# Reading mutations in an antibody Fv against toxin CcdB

The target is toxin CcdB from Betaproteobacteria: MAQYDVFANPSASSAAGIPYVVVIQSDLLDALATRLTLPLARLDFAGKVPAKLCPVVTVKGQRLNALAHYASPLPARLLRQPVDNVAEQAGVLVAALDVVLSGV

The starting Fv: VH: QVQLVQSGAEVKKPGASVKVSCKASGYTPPFLLIHWVRQAPGQGLEWMGRINPAFGNTKYAPRLQDRVTMTRDTSTSTVYMELSSLRSEDTAVYYCARDDMDDGYYWGQGTTVTVSS VL: DVVMTQSPLSLPVTLGQPASISCKSSQSLVNDDGRIFLNWFQQRPGQSPRRLIYEGSYRSSGVPDRFSGSGSGTDFTLKISRVEAEDVGVYYCMQVLYSPFTFGQGTRLEIK

A model of the two together, with the target as the first chain:
């Protein structure tokens, strides 16, 4: 498991609207039992969202909104097989987290 | 351990409303859902809708959308299902079920609602 | 609404024998990623339901390995390799891809 790894949403019943989560937690914190994640929602599920707070990322060719204000810890044991890694798109995710922390 | 504890049985007259509570133990992440499912006597299961306790957003079965309201109280980790304009066919056991990130649905014990004149 | 059709609706089985329950959906339950949005639940007499199988074939934690799920698209099967007395109850399939989520009618498993 690495930072910016993308996993299928462990909750199949919510996965139709939120197919994936992305790990934003640093690899230096890999001894912890949890990983801080952002939900990656389908554009039609997320609806109209603030662009800087909820940037579009591409996962397996699919465009999704990262919902930074809904950052959530998940048990690491539920994050088994990464389906993608979006480290090349980290800049927009870091900027979204800055909006969460600073408001701008 | 995950537990869902529901409010007690209710007896209502036609045209009344009922509000059933479901208290969940533990933390509720943004994509954890609470579903409401009912079962009429001797019948199968019917999905009524779901609420995301963190966002408060809901999705209801179209057959019930004009009569059902789901709400939450994050301070007590409790969700509510209210069904209005009750009819005799609403007599059922009402379950809440938690979509837990631990690969499980955890079901409440059920709440019997009886609608009789 | 996606219609979920189970067969048989009543399933008498001899202890130790296999059992098989079919579930058909009116629409494919497979998304663009190949994930299967089909669950199986067991309801023992007098109890709340519990999930046995998720995503068509994965056993939930604590479910014995005599239970298995298979199928894709619109056709799904729950199998019990050797029926035990504790398996008595009603079994439901449920689709969780399209709102409203819908259940099959249920299959009552009984020991004959």
């Amino acid at each position: 498991m690495a930072q910016y790894d993308v996993f299928a949403n462990p909750s199949a019943s919510s996965a139709a609207g939120i197919p994936y989560v992305v790990v934003i937690q640093s690899d230096l914190l890999d001894a912890l039992a949890t990983r801080l994640t952002l939900p990656l929602a389908r554009l039609d599920f997320a609806g109209k969202v603030p662009a800087k707070l909820c940037p579009v990322v591409t996962v397996k060719g699919q465009r999704l909104n990262a919902l930074a204000h809904y950052a959530s810890p998940l048990p690491a044991r539920l994050l088994r097989q990464p389906v993608d890694n979006v480290a090349e798109q980290a800049g927009v995710l870091v900027a979204a987290l800055d909006v969460v922390l600073s408001g701008v | 351990q995950v537990q869902l504890v529901q409010s007690g049985a209710e007896v209502k007259k036609p045209g009344a409303s009922v509000k059933v509570s479901c208290k969940a133990s533990g933390y509720t992440p943004p994509f954890l859902l609470i579903h409401w499912v009912r079962q009429a006597p001797g019948q199968g299961l019917e999905w009524m809708g779901r609420i995301n306790p963190a966002f408060g957003n809901t999705k209801y079965a179209p057959r019930l959308q004009d009569r059902v309201t789901m709400t939450r109280d994050t301070s007590t980790s409790t969700v509510y299902m209210e069904l209005s304009s009750l009819r005799s066919e609403d007599t059922a056991v009402y379950y809440c079920a938690r979509d837990d990130m631990d690969d499980g649905y955890y079901w409440g014990q059920g709440t019997t609602v009886t609608v009789s004149s | 609404d996606v219609v979920m059709t189970q067969s048989p609706l009543s399933l008498p089985v001899t202890l130790g024998q296999p059992a098989s329950i079919s579930c058909k959906s009116s629409q494919s339950l497979v998304n663009d990623d190949g994930r299967i949005f089909l669950n199986w639940f067991q309801q023992r007499p007098g109890q709340s339901p519990r999930r046995l199988i998720y995503e068509g074939s994965y056993r939930s934690s604590g479910v014995p390995d005599r239970f298995s799920g298979s199928g894709s698209g619109t056709d799904f099967t729950l199998k019990i390799s050797r029926v035990e007395a504790e398996d008595v109850g009603v079994y439901y399939c449920m689709q969780v891809l399209y709102s409203p989520f819908t259940f099959g009618q249920g299959t009552r498993l009984e020991i004959k």

All structures and outcomes here are computed, so each verdict comes from a prediction and none from an experiment.

## CDR-L1 and CDR-H1

Round 1 tries L:D33L in CDR-L1 (H: and L: mark the sequentially numbered heavy and light chains; target residues have no prefix). The starting Fv cannot be placed reliably on CcdB, so L:Asp33 has no assignable partners. Predicted binding moves downward. The leucine variant is not reliably placed either, leaving no contacts to explain the drop.

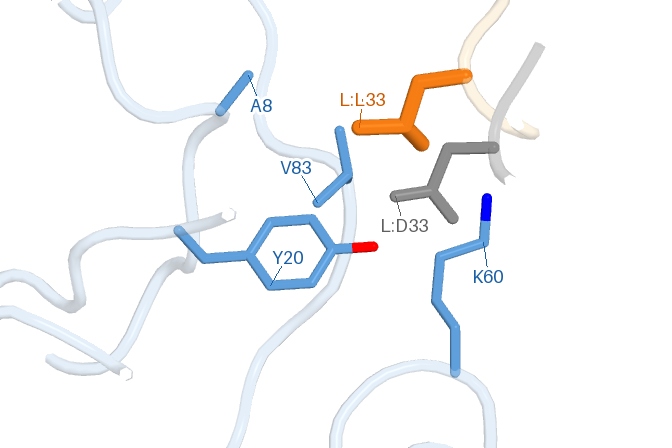
L:D33L near target Ala8, Tyr20, Lys60 and Val83, with the old side chain gray, the new one orange and target residues blue. Only one of the repeated predictions is pictured each time, with dashes for its possible hydrogen bonds; a bond that most other predictions lack is treated as absent in the text.

Round 2 makes H:L33I in CDR-H1, where the partners of H:Leu33 are also unknown. Against the start, the computed outcome is a loss. The pose remains uncertain, so we learn only that moving the branch point of this hydrophobic side chain does not help.

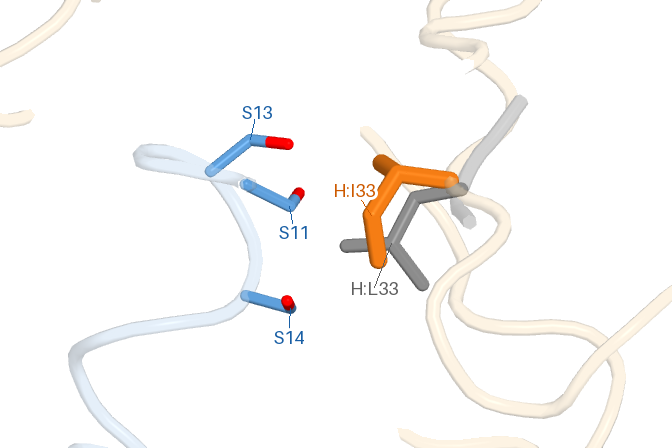
H:L33I beside target Ser11, Ser13 and Ser14.

In round 3, L:R35W replaces an arginine with no dependable contacts. The mutation is predicted to make the Fv bind worse. It trades a positive charge for a bulky ring, but without a settled pose the cause stays open.

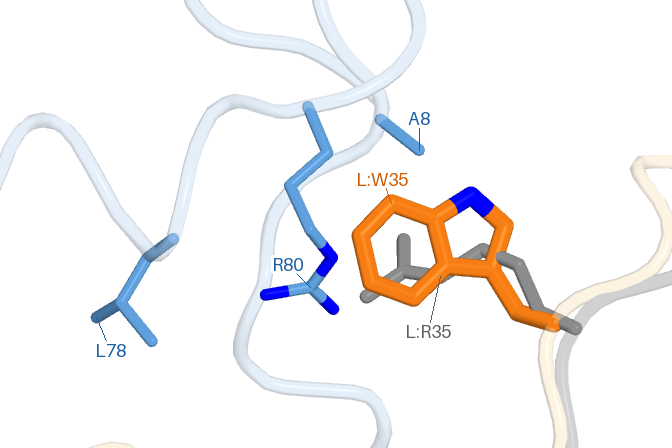
L:R35W near target Ala8, Leu78 and Arg80, with the old binder laid onto the new pose.

Round 4 returns to the still unplaced L:Asp33 with L:D33P. Modelled binding goes down, and the docking is again unclear. Both replacements here remove a carboxylate, which suggests that the charge is useful.

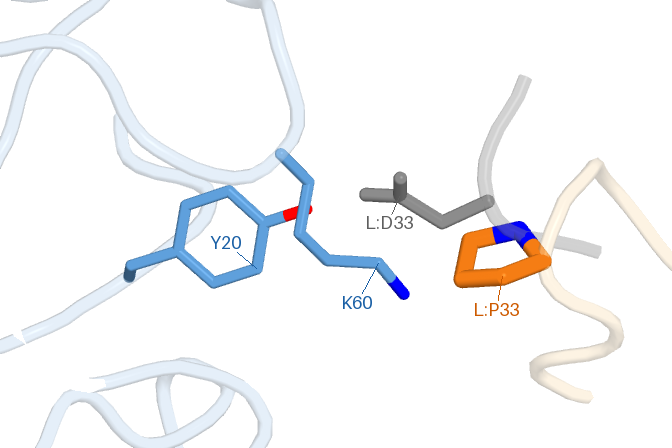
L:D33P near target Tyr20 and Lys60.

Round 5, again from the start, applies H:L33D to the leucine whose contacts are unresolved. The predicted result is a large gain, and this becomes the best design so far. The Fv now has a well-defined pose, in which H:Asp33 rests against Ser14 and hydrogen-bonds to it through its own backbone. A short polar side chain probably suits this serine-rich patch better than leucine or isoleucine, which offer hydroxyls no partner.

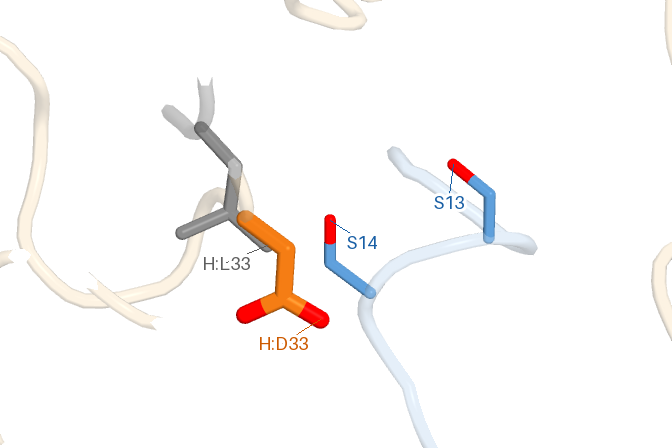
H:L33D beside target Ser13 and Ser14.

## Across the heavy-chain loops

Round 6 carries H:Asp33 forward and adds H:N52I in CDR-H2, where the asparagine leans on Phe45. The Fv is expected to bind far worse. Isoleucine touches Phe45 and Ser14, but the surroundings shift. The backbone hydrogen bonds from H:Phe31 to Asn9 and from H:Asp33 to Ser14 disappear, as does the contact between H:His35 and Ser13. New interactions, including a hydrogen bond from H:Asp33 to Ser13, do not compensate. The branched side chain may push the neighboring loop out of register.

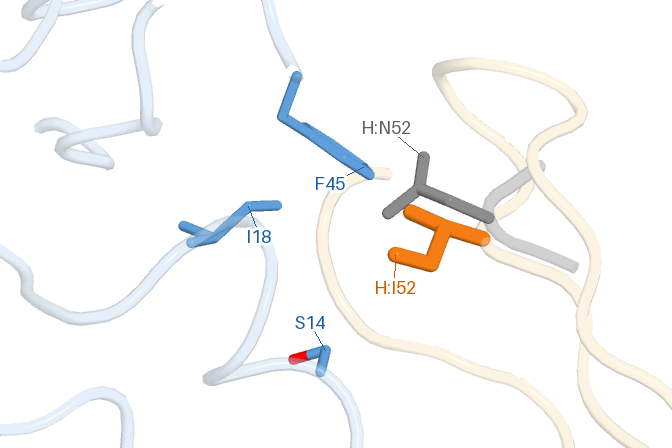
H:N52I with target Ser14, Ile18 and Phe45.

Round 7 tests H:M101L in CDR-H3, where methionine lies against Pro10, Ser11, Leu74 and Leu78. Predicted binding shows no real movement, so methionine stays. Leucine keeps those partners except Leu74, while H:Phe31 picks up Pro10. Either hydrophobic side chain seems adequate for this largely nonpolar patch.

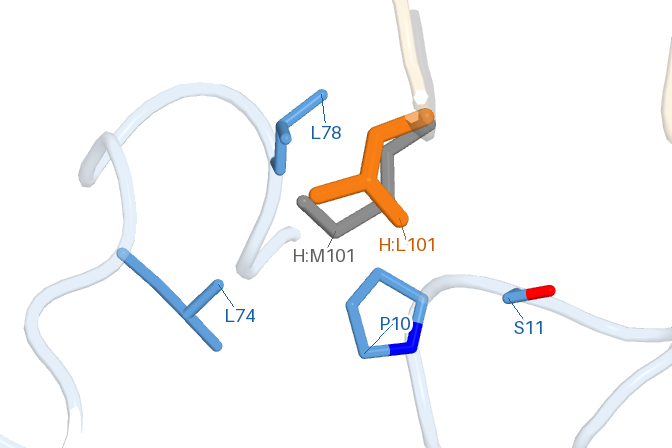
H:M101L among target Pro10, Ser11, Leu74 and Leu78.

Round 8 is H:F31L. The phenylalanine contacts Asn9, Ile18 and Leu74, and its backbone hydrogen-bonds to Asn9. Compared with the best design so far, the computed outcome is a large loss. Leucine retains Leu74 and reaches Val21 but gives up Asn9 and Ile18, probably because it cannot fill the space the ring covers.

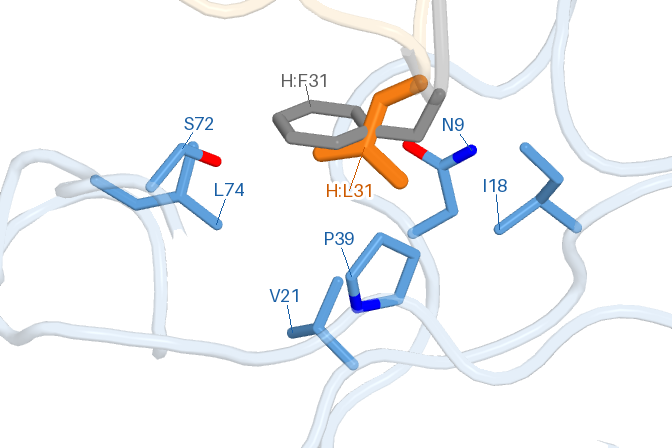
H:F31L with target Asn9, Ile18, Val21 and Leu74.

In round 9, H:A54N replaces an alanine that only grazes Tyr70. This makes the Fv a weaker binder in the prediction. Asparagine also just brushes Tyr70, so the contacts do not explain the difference.

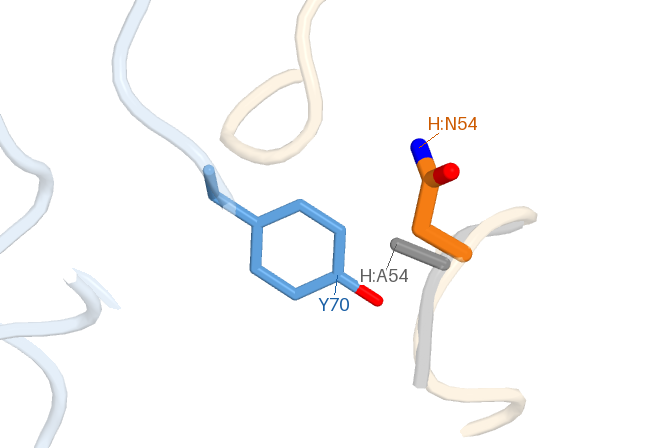
H:A54N next to target Tyr70.

Round 10 tries H:F31W, again replacing the phenylalanine that meets Asn9, Ile18 and Leu74. Modelled binding moves upward, making this the best design so far. Tryptophan leaves Asn9 and Leu74 but nestles against Ile18, Val21, Pro39, Tyr70 and Ser72, with hydrogen bonds to Ser72 and the Tyr70 backbone. Elsewhere, H:Phe55 gains Ala46 and H:Met101 loses Ser11. The indole likely suits this site because it combines a broad nonpolar face with a hydrogen-bond donor.

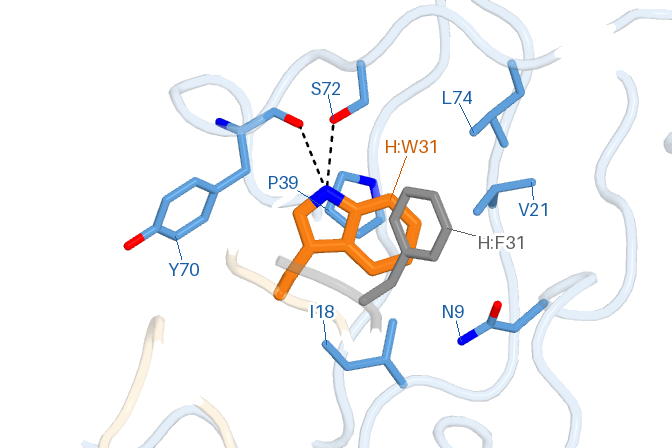
H:F31W among target Ile18, Val21, Pro39, Tyr70 and Ser72.

Round 11 keeps H:Asp33 and H:Trp31 and adds H:N57W, at another asparagine that touches Phe45. The expected binding outcome is a loss. The tryptophan retains Phe45 and adds Gly17, so the contacts give no clear cause. Touching more of the target does not guarantee a better fit.

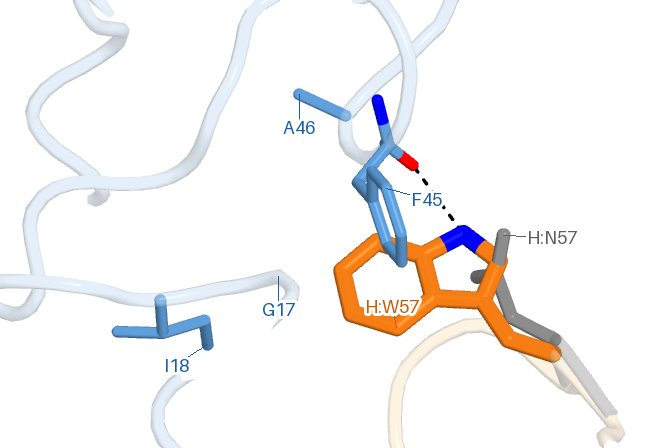
H:N57W near target Gly17, Ile18, Phe45 and Ala46.

## Around target Ala12, Ser13 and Ser14

Round 12 makes L:F37I, where the phenylalanine sits on Ala12. The Fv is predicted to bind about as before, and the mutation is not kept. Isoleucine still covers Ala12, although L:Arg35 loses that residue and its hydrogen bonds to the Asn9 and Pro10 backbones. A smaller hydrophobic group appears sufficient, and those arginine contacts may contribute little.

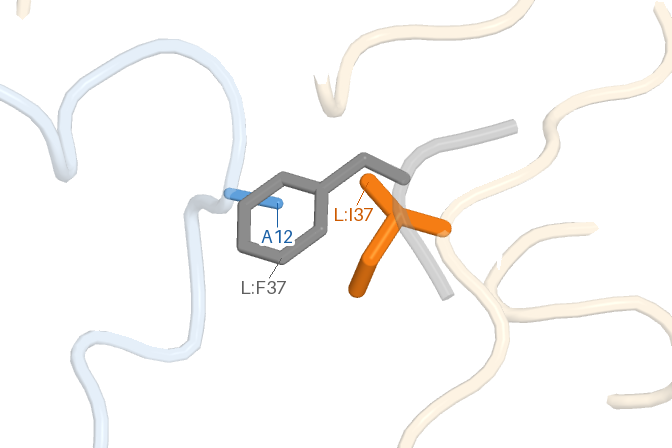
L:F37I against target Ala12.

Round 13 tests H:H35I, replacing a histidine in contact with Ser13. Computed binding stays level, and histidine remains. Isoleucine finds no lasting partner on the target, while H:Met101 regains Ser11. The histidine contact is probably minor, or offset by that shift.

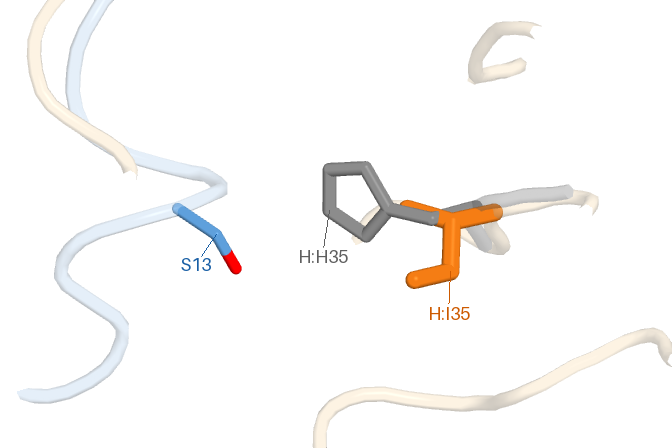
H:H35I near target Ser13.

Round 14 applies L:D32S to an aspartate that does not consistently reach the target. The predicted outcome is a wash, so the design is unchanged. Serine stays clear of the target too. H:Trp31 loses its hydrogen bond to the Tyr70 backbone, hinting that the tryptophan's advantage does not depend on that bond.

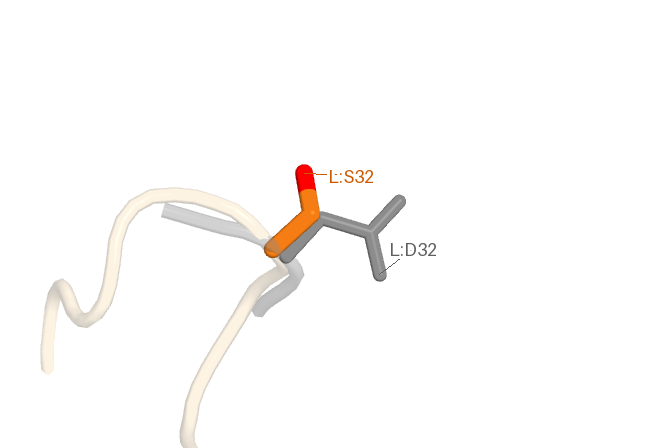
L:D32S, with no target residue close enough to draw.

In round 15, H:D33Y replaces the aspartate lying against Ser14. The mutation makes the modelled Fv bind worse. Tyrosine preserves both the packing and the backbone hydrogen bond with Ser14 and extends to Phe45, while H:Phe55 loses Ala46. Since that bond survives, aspartate's advantage more likely lies in its small size or charge, which also fits the leucine and isoleucine results.

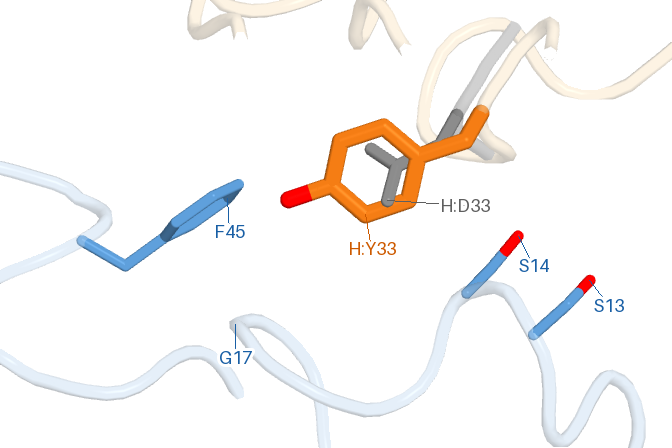
H:D33Y with target Ser13, Ser14, Gly17 and Phe45.

## CDR-L2 and CDR-H1

Round 16 is L:Y58F, at a tyrosine resting against Arg80. Predicted binding holds steady, and tyrosine is retained. Phenylalanine makes the same contact, suggesting that the hydroxyl is dispensable.

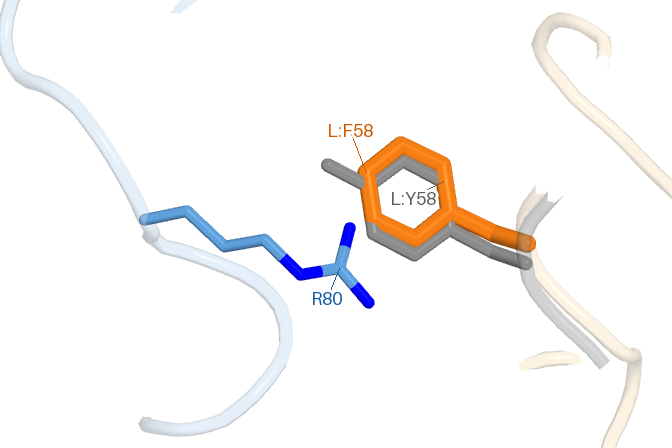
L:Y58F beside target Arg80.

Round 17 tries H:W31V, replacing the indole that spans Ile18, Val21, Pro39, Tyr70 and Ser72. Relative to the best design so far, the computed result is a loss. Valine touches only Asn9 and Pro39, with a backbone hydrogen bond to Asn9. The H:Ala54 backbone now bonds to Tyr70, and H:Phe55 exchanges Ala46 for Ile18. As with leucine, a small aliphatic group probably leaves the site underfilled.

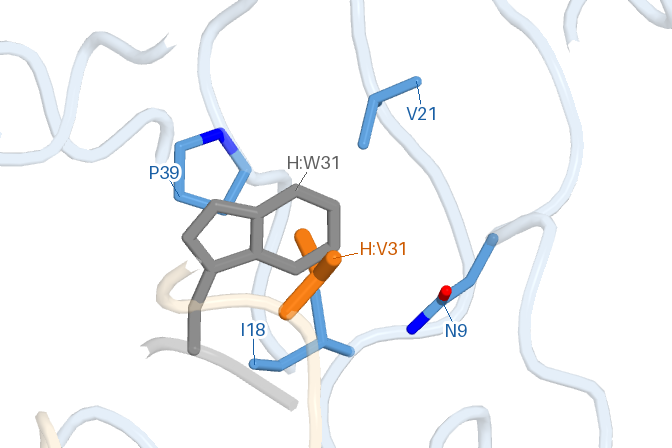
H:W31V near target Asn9, Ile18, Val21 and Pro39, with the old binder laid onto the new pose.

Round 18 makes H:Y27R, where tyrosine only skims Ser72. The Fv is expected to bind much the same, so the mutation is left out. Arginine has no persistent target contact, although H:Asp99 gains hydrogen bonds involving Ser11 and the Ala12 backbone. The position looks peripheral.

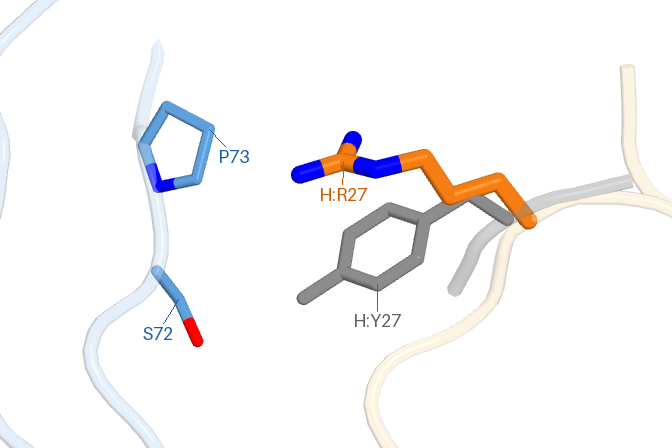
H:Y27R near target Ser72 and Pro73.

## The whole interface

The best design overall carries H:F31W/L33D and is predicted to bind far better than the start, with a confidently modelled interface: VH: QVQLVQSGAEVKKPGASVKVSCKASGYTPPWLDIHWVRQAPGQGLEWMGRINPAFGNTKYAPRLQDRVTMTRDTSTSTVYMELSSLRSEDTAVYYCARDDMDDGYYWGQGTTVTVSS VL: DVVMTQSPLSLPVTLGQPASISCKSSQSLVNDDGRIFLNWFQQRPGQSPRRLIYEGSYRSSGVPDRFSGSGSGTDFTLKISRVEAEDVGVYYCMQVLYSPFTFGQGTRLEIK

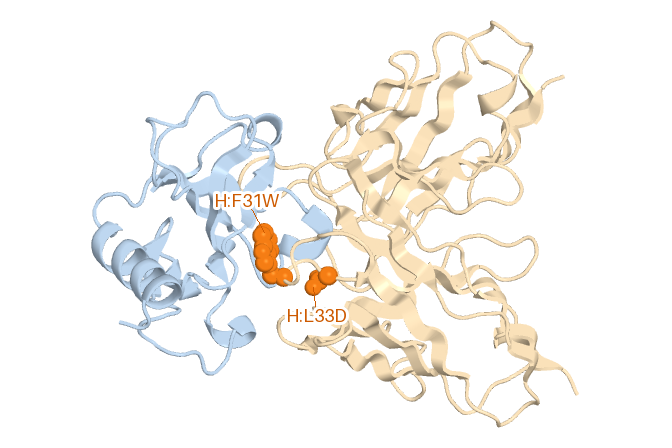
The final complex, with CcdB pale blue, the Fv pale orange and the H:F31W/L33D side chains as orange spheres.

The predictions favor a large aromatic residue at H:31, ideally tryptophan, against Ile18, Val21, Pro39, Tyr70 and Ser72. At H:33, beside Ser14, they favor a short acidic side chain. In CDR-H2, they prefer H:Asn52 and H:Asn57 against Phe45, and H:Ala54 by Tyr70, to the replacements tried. The untested H:Phe55 covers both of those target rings.

Charge pairing surrounds this core. H:Asp102 and H:Asp103 form modelled salt bridges with Arg77, though neither is tested. L:Asp33 pairs with Lys60, which may explain the early losses at that position. There is more latitude at H:101, L:37 and L:58, where another hydrophobic side chain serves about as well, and at H:27, H:35 and L:32.

For this target, the predictions argue against shrinking H:31, putting hydrophobic or bulky groups at H:33, H:52 or H:57, enlarging H:Ala54 to asparagine, and, less certainly, removing the charge at L:33 or placing tryptophan at L:35.